The binder covers a patch of strands and adjoining loops on its target, a YhcH/YjgK/YiaL family protein from Anaerobacterium chartisolvens. This surface mixes hydrophobic side chains with polar and charged ones.

Target sequence: MDKIENAHLYYGMGERIAAGLKFLQQGNMAGMECGRYEIDGCEVYAVVSAYKSQIDEKALFEAHRNYIDIQYIAGGCERIGAAHIGLLKEAKEYDEANDFMLYEGTGDFFVAGQGTFAIFWPHDAHMPGMAEGKPQDVKKVVVKVRV

Starting 70-residue minibinder: RRRRRRRRREITEEEKEERISELEGYRQTAGFLIYYRLLPDGRREFYIFVRENGKWYLEWEEDEEERRRR

Nothing here is measured in the laboratory; structures and binding outcomes alike are computed predictions. Each trial mutates the running best, initially the starting design. Residues belong to the binder unless marked as the target's.

Problem: Does the p.Arg27Trp + p.Ile34Val variant gain or lose affinity for the target?

Solution: It gains predicted affinity and becomes the running best. Arg27 hydrogen-bonds to the backbone of target Leu60 and forms a salt bridge with target Glu62; tryptophan instead lies against target Tyr51. The smaller Val34 keeps target Phe100 but loses target Leu102. Meanwhile, Tyr26 shifts from target Gln54 and Asp56 to target Leu60 and Glu62, perhaps compensating for the arginine. Neither mutation can be credited alone.

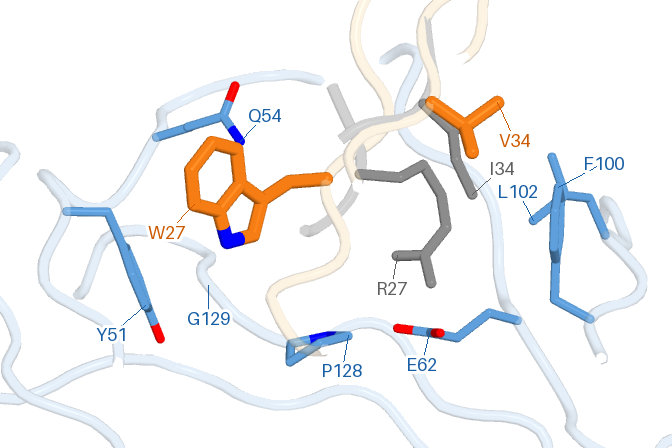
Mutations p.Arg27Trp + p.Ile34Val near target Tyr51, Glu62 and Phe100, with old side chains gray, new ones orange and target residues blue. Throughout, dashed lines are the polar contacts of just the one model drawn; the discussion ignores those that don't recur across predictions.

Problem: Is binding impaired by p.Trp27Asn?

Solution: No, predicted binding is enhanced, and the mutation is kept. This second-strand residue gives up target Tyr51 to hydrogen-bond with target Glu62 and the backbone of target Leu60, while Tyr26 returns to target Gln54 and Asp56. A compact amide seems to suit these polar partners.

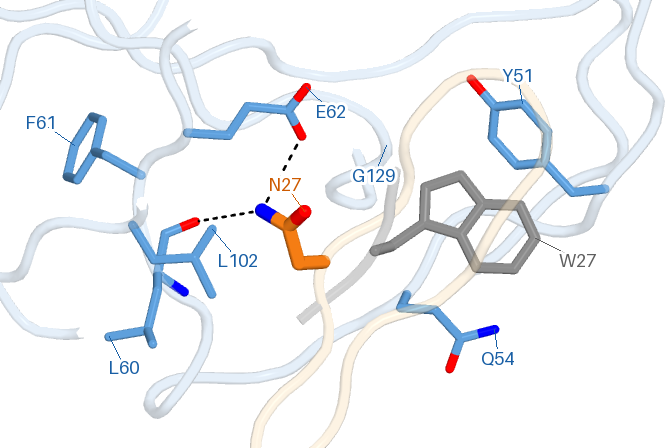
Mutation p.Trp27Asn among target Tyr51, Leu60 and Glu62.

Problem: What does p.Glu24Ser + p.Tyr26Pro + p.Thr29Leu + p.Tyr36Arg do to affinity?

Solution: It raises predicted affinity, and all four mutations carry forward. Arg36 keeps tyrosine's hydrogen bond to the backbone of target Lys58 and adds a salt bridge with target Asp56. Leu29 retains target Glu62 and also reaches the hydrophobic ring of target Phe100. In the binder's loop, Ser24 loses a salt bridge to target Lys58, and Pro26 trades tyrosine's contacts for a backbone hydrogen bond to target Gln54. The gains presumably outweigh the losses.

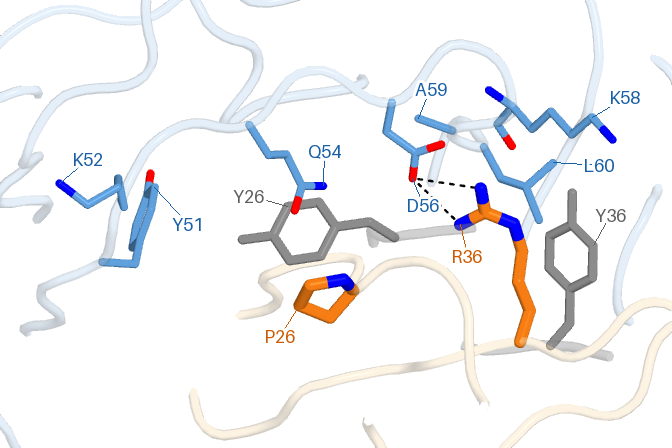
Mutations p.Tyr26Pro + p.Tyr36Arg beside target Gln54, Asp56 and Lys58.

Problem: What is the expected binding outcome of p.Gln28Met + p.Leu29Ile + p.Phe32Val?

Solution: Binding is expected to stay about the same, so the running best stands. Met28 still meets target Tyr51, and Ile29 adds target His64, but Val32 loses target Phe100. Elsewhere, Asn27 gains target Leu102 while Ala30 and Ile48 lose hydrophobic contacts. These changes may cancel.

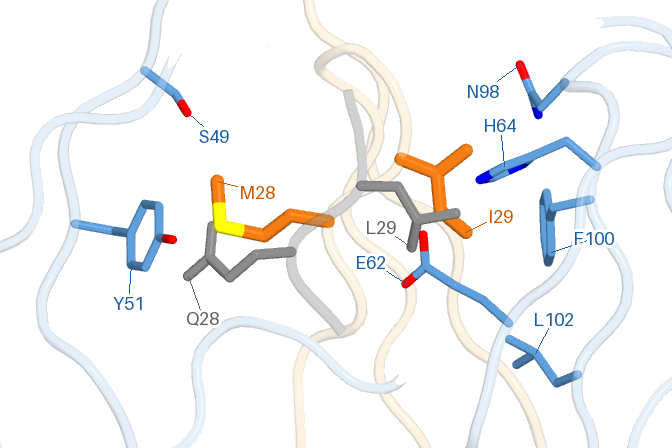
Mutations p.Gln28Met + p.Leu29Ile near target Tyr51, His64 and Phe100.

Problem: True or false: with p.Asn27His + p.Phe46Glu, the binder is predicted to bind less well than the running best.

Solution: True, predicted binding is far worse, and no reliable complex emerges. In the running best, Phe46 on the fourth strand nestles among target Leu60, Ala91, Lys92 and Leu102. A carboxylate probably suits this largely nonpolar spot poorly, and histidine may disrupt the hydrogen bond made by Asn27.

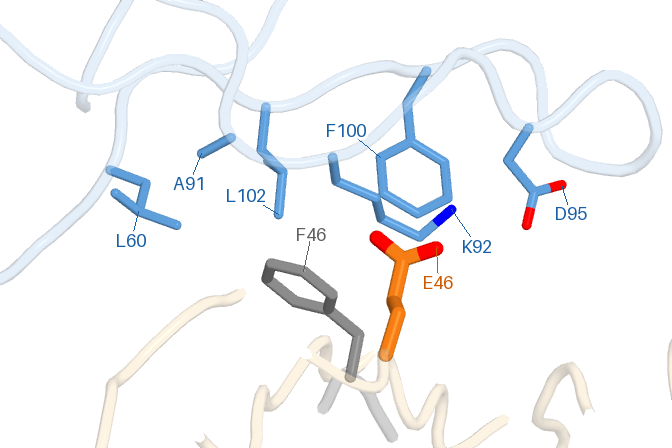
Mutation p.Phe46Glu, laid onto the running best's pose, near target Leu60, Ala91 and Leu102.

Problem: Which is expected to bind more tightly, the p.Arg36Gln + p.Arg51Glu variant or the running best?

Solution: The running best, by prediction. Neutral Gln36 preserves the hydrogen bond to the backbone of target Lys58 but cannot form the salt bridge with target Asp56. That is the likely cost, since position 51 makes no lasting target contact in either form.

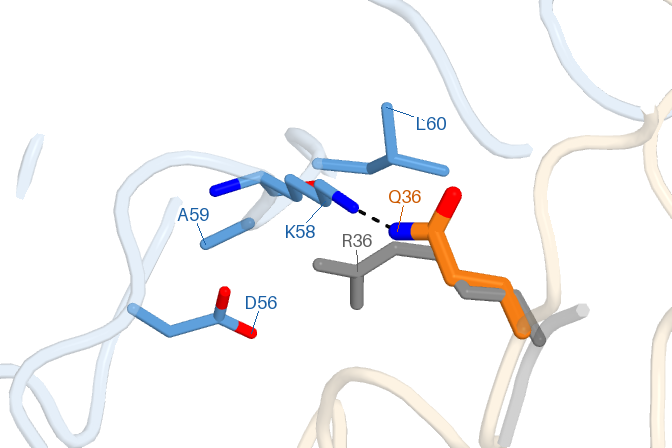
Mutation p.Arg36Gln beside target Asp56 and Lys58.

Problem: Does the p.Gln28Lys + p.Phe32Trp variant gain or lose affinity?

Solution: It loses a great deal of predicted affinity. Lys28 keeps target Tyr51 and adds a hydrogen bond to target Gln54, while Trp32 loses target Phe100 and Ala30 loses target Val142. The valine-containing variant tolerates those same losses, so the contacts do not explain this drop.

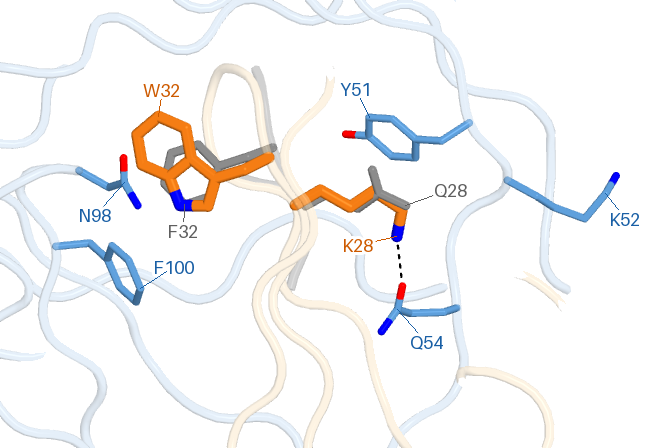
Mutations p.Gln28Lys + p.Phe32Trp near target Tyr51, Gln54 and Phe100.

Problem: Is binding impaired by p.Arg6Ile + p.Leu29His + p.Phe32Glu?

Solution: Yes, predicted binding is severely impaired. Ile6 forfeits arginine's salt bridge with target Asp95, and Glu32 retains target Asn98 but loses target Phe100. His29 adds a hydrogen bond to target Glu62. Making the binder more negative near an acidic target loop may outweigh that gain.

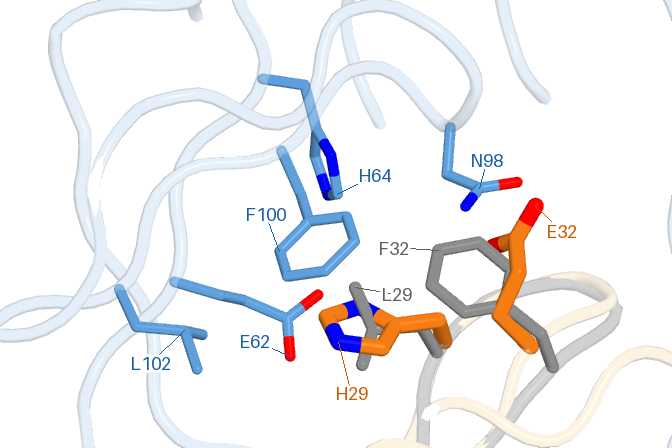
Mutations p.Leu29His + p.Phe32Glu near target Glu62, Asn98 and Phe100.

Problem: What does p.Arg36Tyr + p.Ile48Ser do to affinity?

Solution: It lowers predicted affinity. Restoring Tyr36 removes the salt bridge with target Asp56, and small, polar Ser48 loses isoleucine's contact with target Phe100. The hydrogen bond from Glu59 to target Asn98 also disappears. Any of these could contribute.

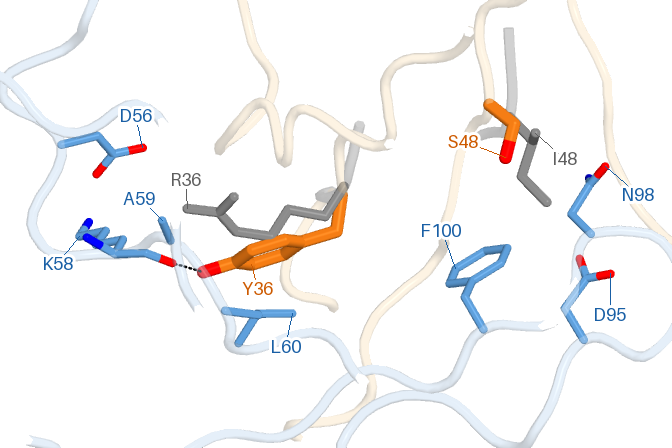
Mutations p.Arg36Tyr + p.Ile48Ser near target Asp56, Asn98 and Phe100.

Problem: What binding outcome is expected from p.Pro26His + p.Leu29Lys + p.Ala30Phe + p.Val34Trp?

Solution: Greatly diminished binding is expected, and the binder cannot be placed with confidence. In the running best, Ala30 sits against target Val47 and Val142, while Leu29 and Val34 touch target Phe100. Large rings may crowd these sites, and lysine brings charge to a hydrophobic contact, but the cause is not isolated.

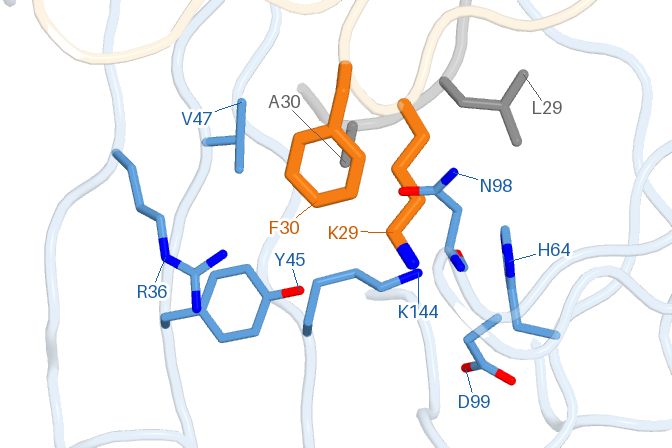
Mutations p.Leu29Lys + p.Ala30Phe, laid onto the running best's pose, near target Val47, His64 and Lys144.

Problem: True or false: p.Asn27Phe is predicted to bind less well than the running best.

Solution: True, predicted binding is far weaker, with no dependable bound arrangement. Phenylalanine's side chain cannot reproduce asparagine's hydrogen bond to the backbone of target Leu60. Yet the earlier, larger Trp27 is accommodated without that bond, so neither the lost bond nor bulk is a full explanation.

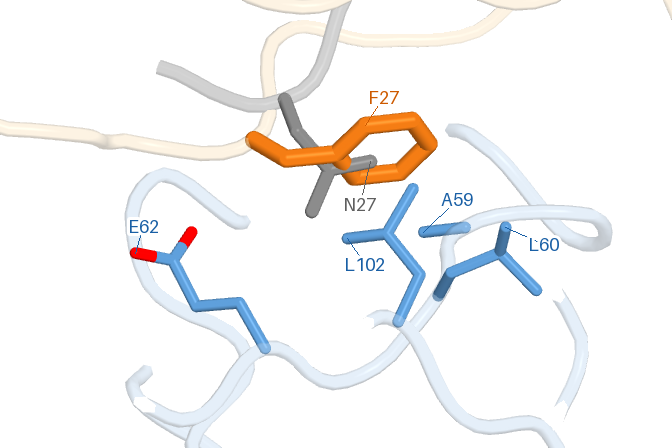
Mutation p.Asn27Phe beside target Leu60, Glu62 and Leu102.

Problem: Which should bind more tightly, the p.Arg2Met + p.Arg6Glu + p.Arg36Lys + p.Phe46Ala variant or the running best?

Solution: The running best, by a wide predicted margin; the variant's placement is uncertain. Alanine removes the Phe46 ring from target Leu60 and Leu102, and Glu6 may repel target Asp95, arginine's former partner. Lys36 keeps its positive charge and Arg2 has no regular contact to lose, so those mutations seem less likely causes.

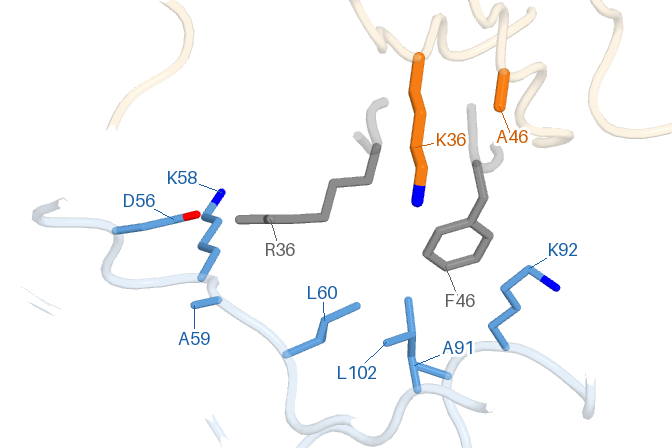
Mutations p.Arg36Lys + p.Phe46Ala, laid onto the running best's pose, near target Asp56, Leu60 and Leu102.

Problem: Does p.Arg6His + p.Gly25Pro + p.Phe46Gln + p.Glu59Asn bring a gain or a loss of affinity?

Solution: A large predicted loss, without a trustworthy model of the complex. Polar glutamine replaces the Phe46 ring, and the links from Arg6 to target Asp95 and Glu59 to target Asn98 are put at risk. Proline may also constrain the binder's loop. Their shares cannot be separated.

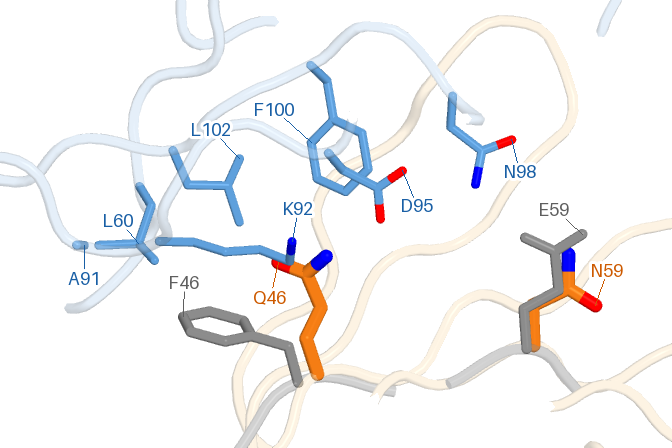
Mutations p.Phe46Gln + p.Glu59Asn, laid onto the running best's pose, near target Leu60, Asn98 and Leu102.

Problem: Is binding impaired by p.Phe46Leu?

Solution: Yes, predicted binding suffers badly. Leucine keeps target Lys92 and Leu102 and picks up target Phe100, but loses target Leu60 and Ala91. Hydrophobicity alone appears insufficient: the broad, flat ring probably spans a site that leucine cannot.

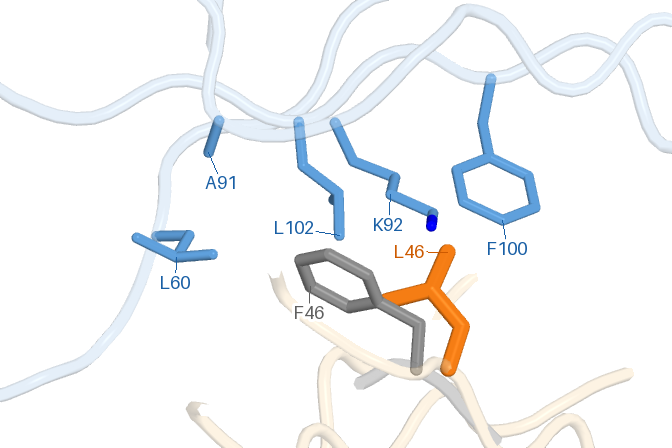
Mutation p.Phe46Leu among target Leu60, Ala91, Lys92 and Leu102.

Problem: What does p.Arg6Met + p.Pro26Gly + p.Gln28Met + p.Phe32Arg do to affinity?

Solution: It sharply lowers predicted affinity, leaving no convincing binding position. Met6 cannot form a salt bridge with target Asp95, glycine may loosen the loop, and Arg32 puts charge where a ring meets target Phe100. Met28, tolerated in an earlier combination, is less suspect.

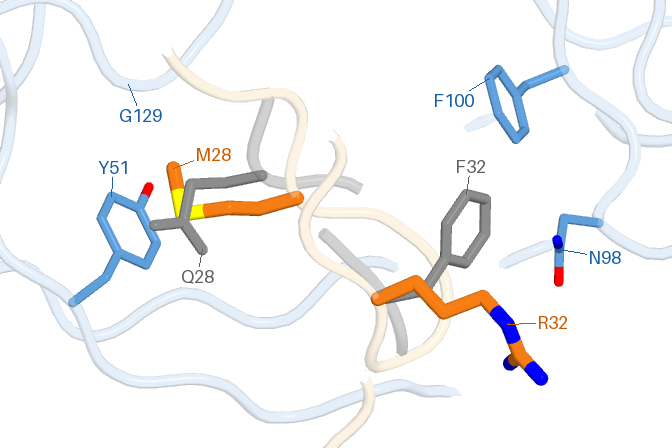
Mutations p.Gln28Met + p.Phe32Arg near target Tyr51, Asn98 and Phe100.

Problem: What is the expected binding outcome of p.Phe46Ile?

Solution: Much weaker binding is expected. Of phenylalanine's partners, isoleucine retains only target Lys92. Arg44 gains contact with target Ala91, apparently without compensating. As with leucine, a branched side chain seems a poor substitute for the ring.

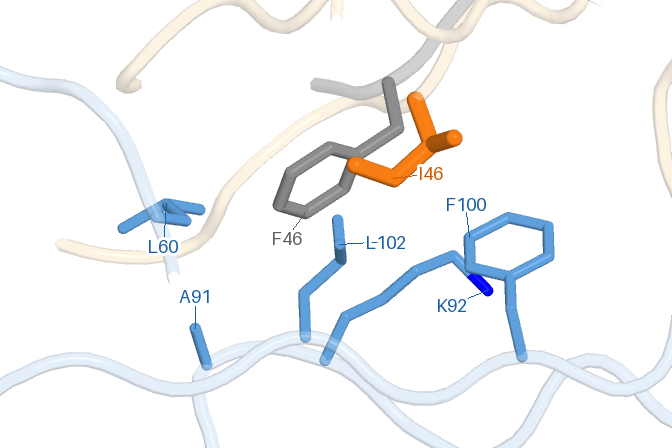
Mutation p.Phe46Ile among target Leu60, Ala91, Lys92 and Leu102.

Problem: True or false: p.Arg51Phe is predicted to bind less well than the running best.

Solution: False; predicted binding is about equal, and the running best stays. Neither side chain at this fourth-strand position consistently touches the target, which probably explains why such different chemistry matters so little.

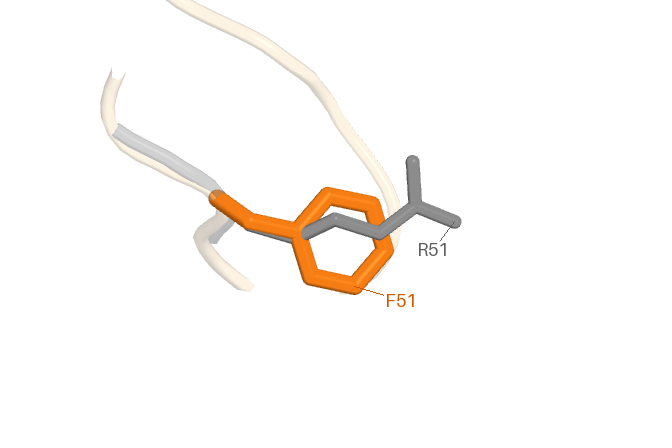
Mutation p.Arg51Phe, with no target residue near enough to draw.

Problem: Which is expected to bind more tightly, the p.Arg5Ile + p.Leu38Glu + p.Val50Met variant or the running best?

Solution: The variant is predicted to, and it becomes the running best. Leu38, on the third strand, has no stable target partner, whereas Glu38 forms a salt bridge with target Lys58. Ile5 makes no lasting contact, Met50 only grazes target Asn98, and Arg36 loses touch with target Leu60. The new charge pair is the likeliest contributor, though it is not tested alone.

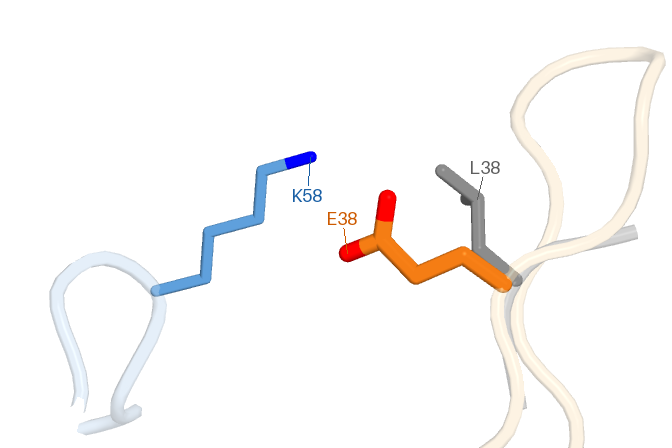
Mutation p.Leu38Glu beside target Lys58.

This last variant is the overall best, with a confidently modelled interface and far better predicted binding than the start. It carries p.Arg5Ile + p.Glu24Ser + p.Tyr26Pro + p.Arg27Asn + p.Thr29Leu + p.Ile34Val + p.Tyr36Arg + p.Leu38Glu + p.Val50Met.

Final sequence: RRRRIRRRREITEEEKEERISELSGPNQLAGFLVYRRELPDGRREFYIFMRENGKWYLEWEEDEEERRRR

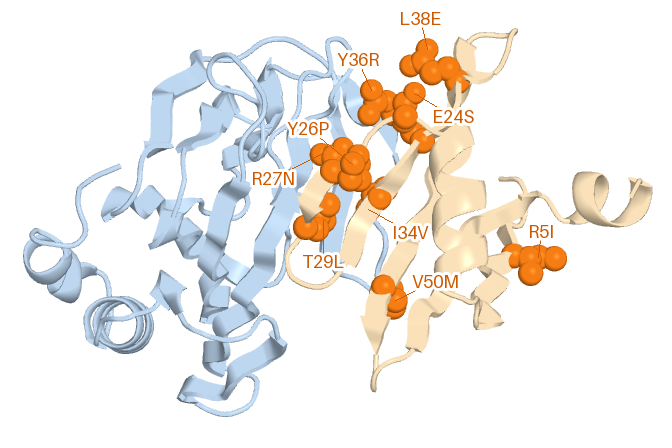
The final complex, with the target pale blue, the binder pale orange and side chains that differ from the start as orange spheres.

The predictions favor a closely fitted hydrophobic center with polar partners around it. Single mutations give the clearest evidence: phenylalanine at 46, spanning target Leu60, Ala91, Lys92 and Leu102, and asparagine at 27, hydrogen-bonding to the backbone of target Leu60. Combined mutations suggest keeping nonpolar Leu29, Phe32, Val34 and Ile48 around target Phe100, and small Ala30 against target Val47 and Val142. They also favor complementary charges along the target's loop, with Arg36 facing target Asp56 and Glu38 facing target Lys58.

The predictions disfavor smaller or polar replacements for Phe46, and phenylalanine at 27. Less certainly, they argue against charge at 29 or 32, bulky rings at 30 and 34, and replacing Arg6 or Arg36.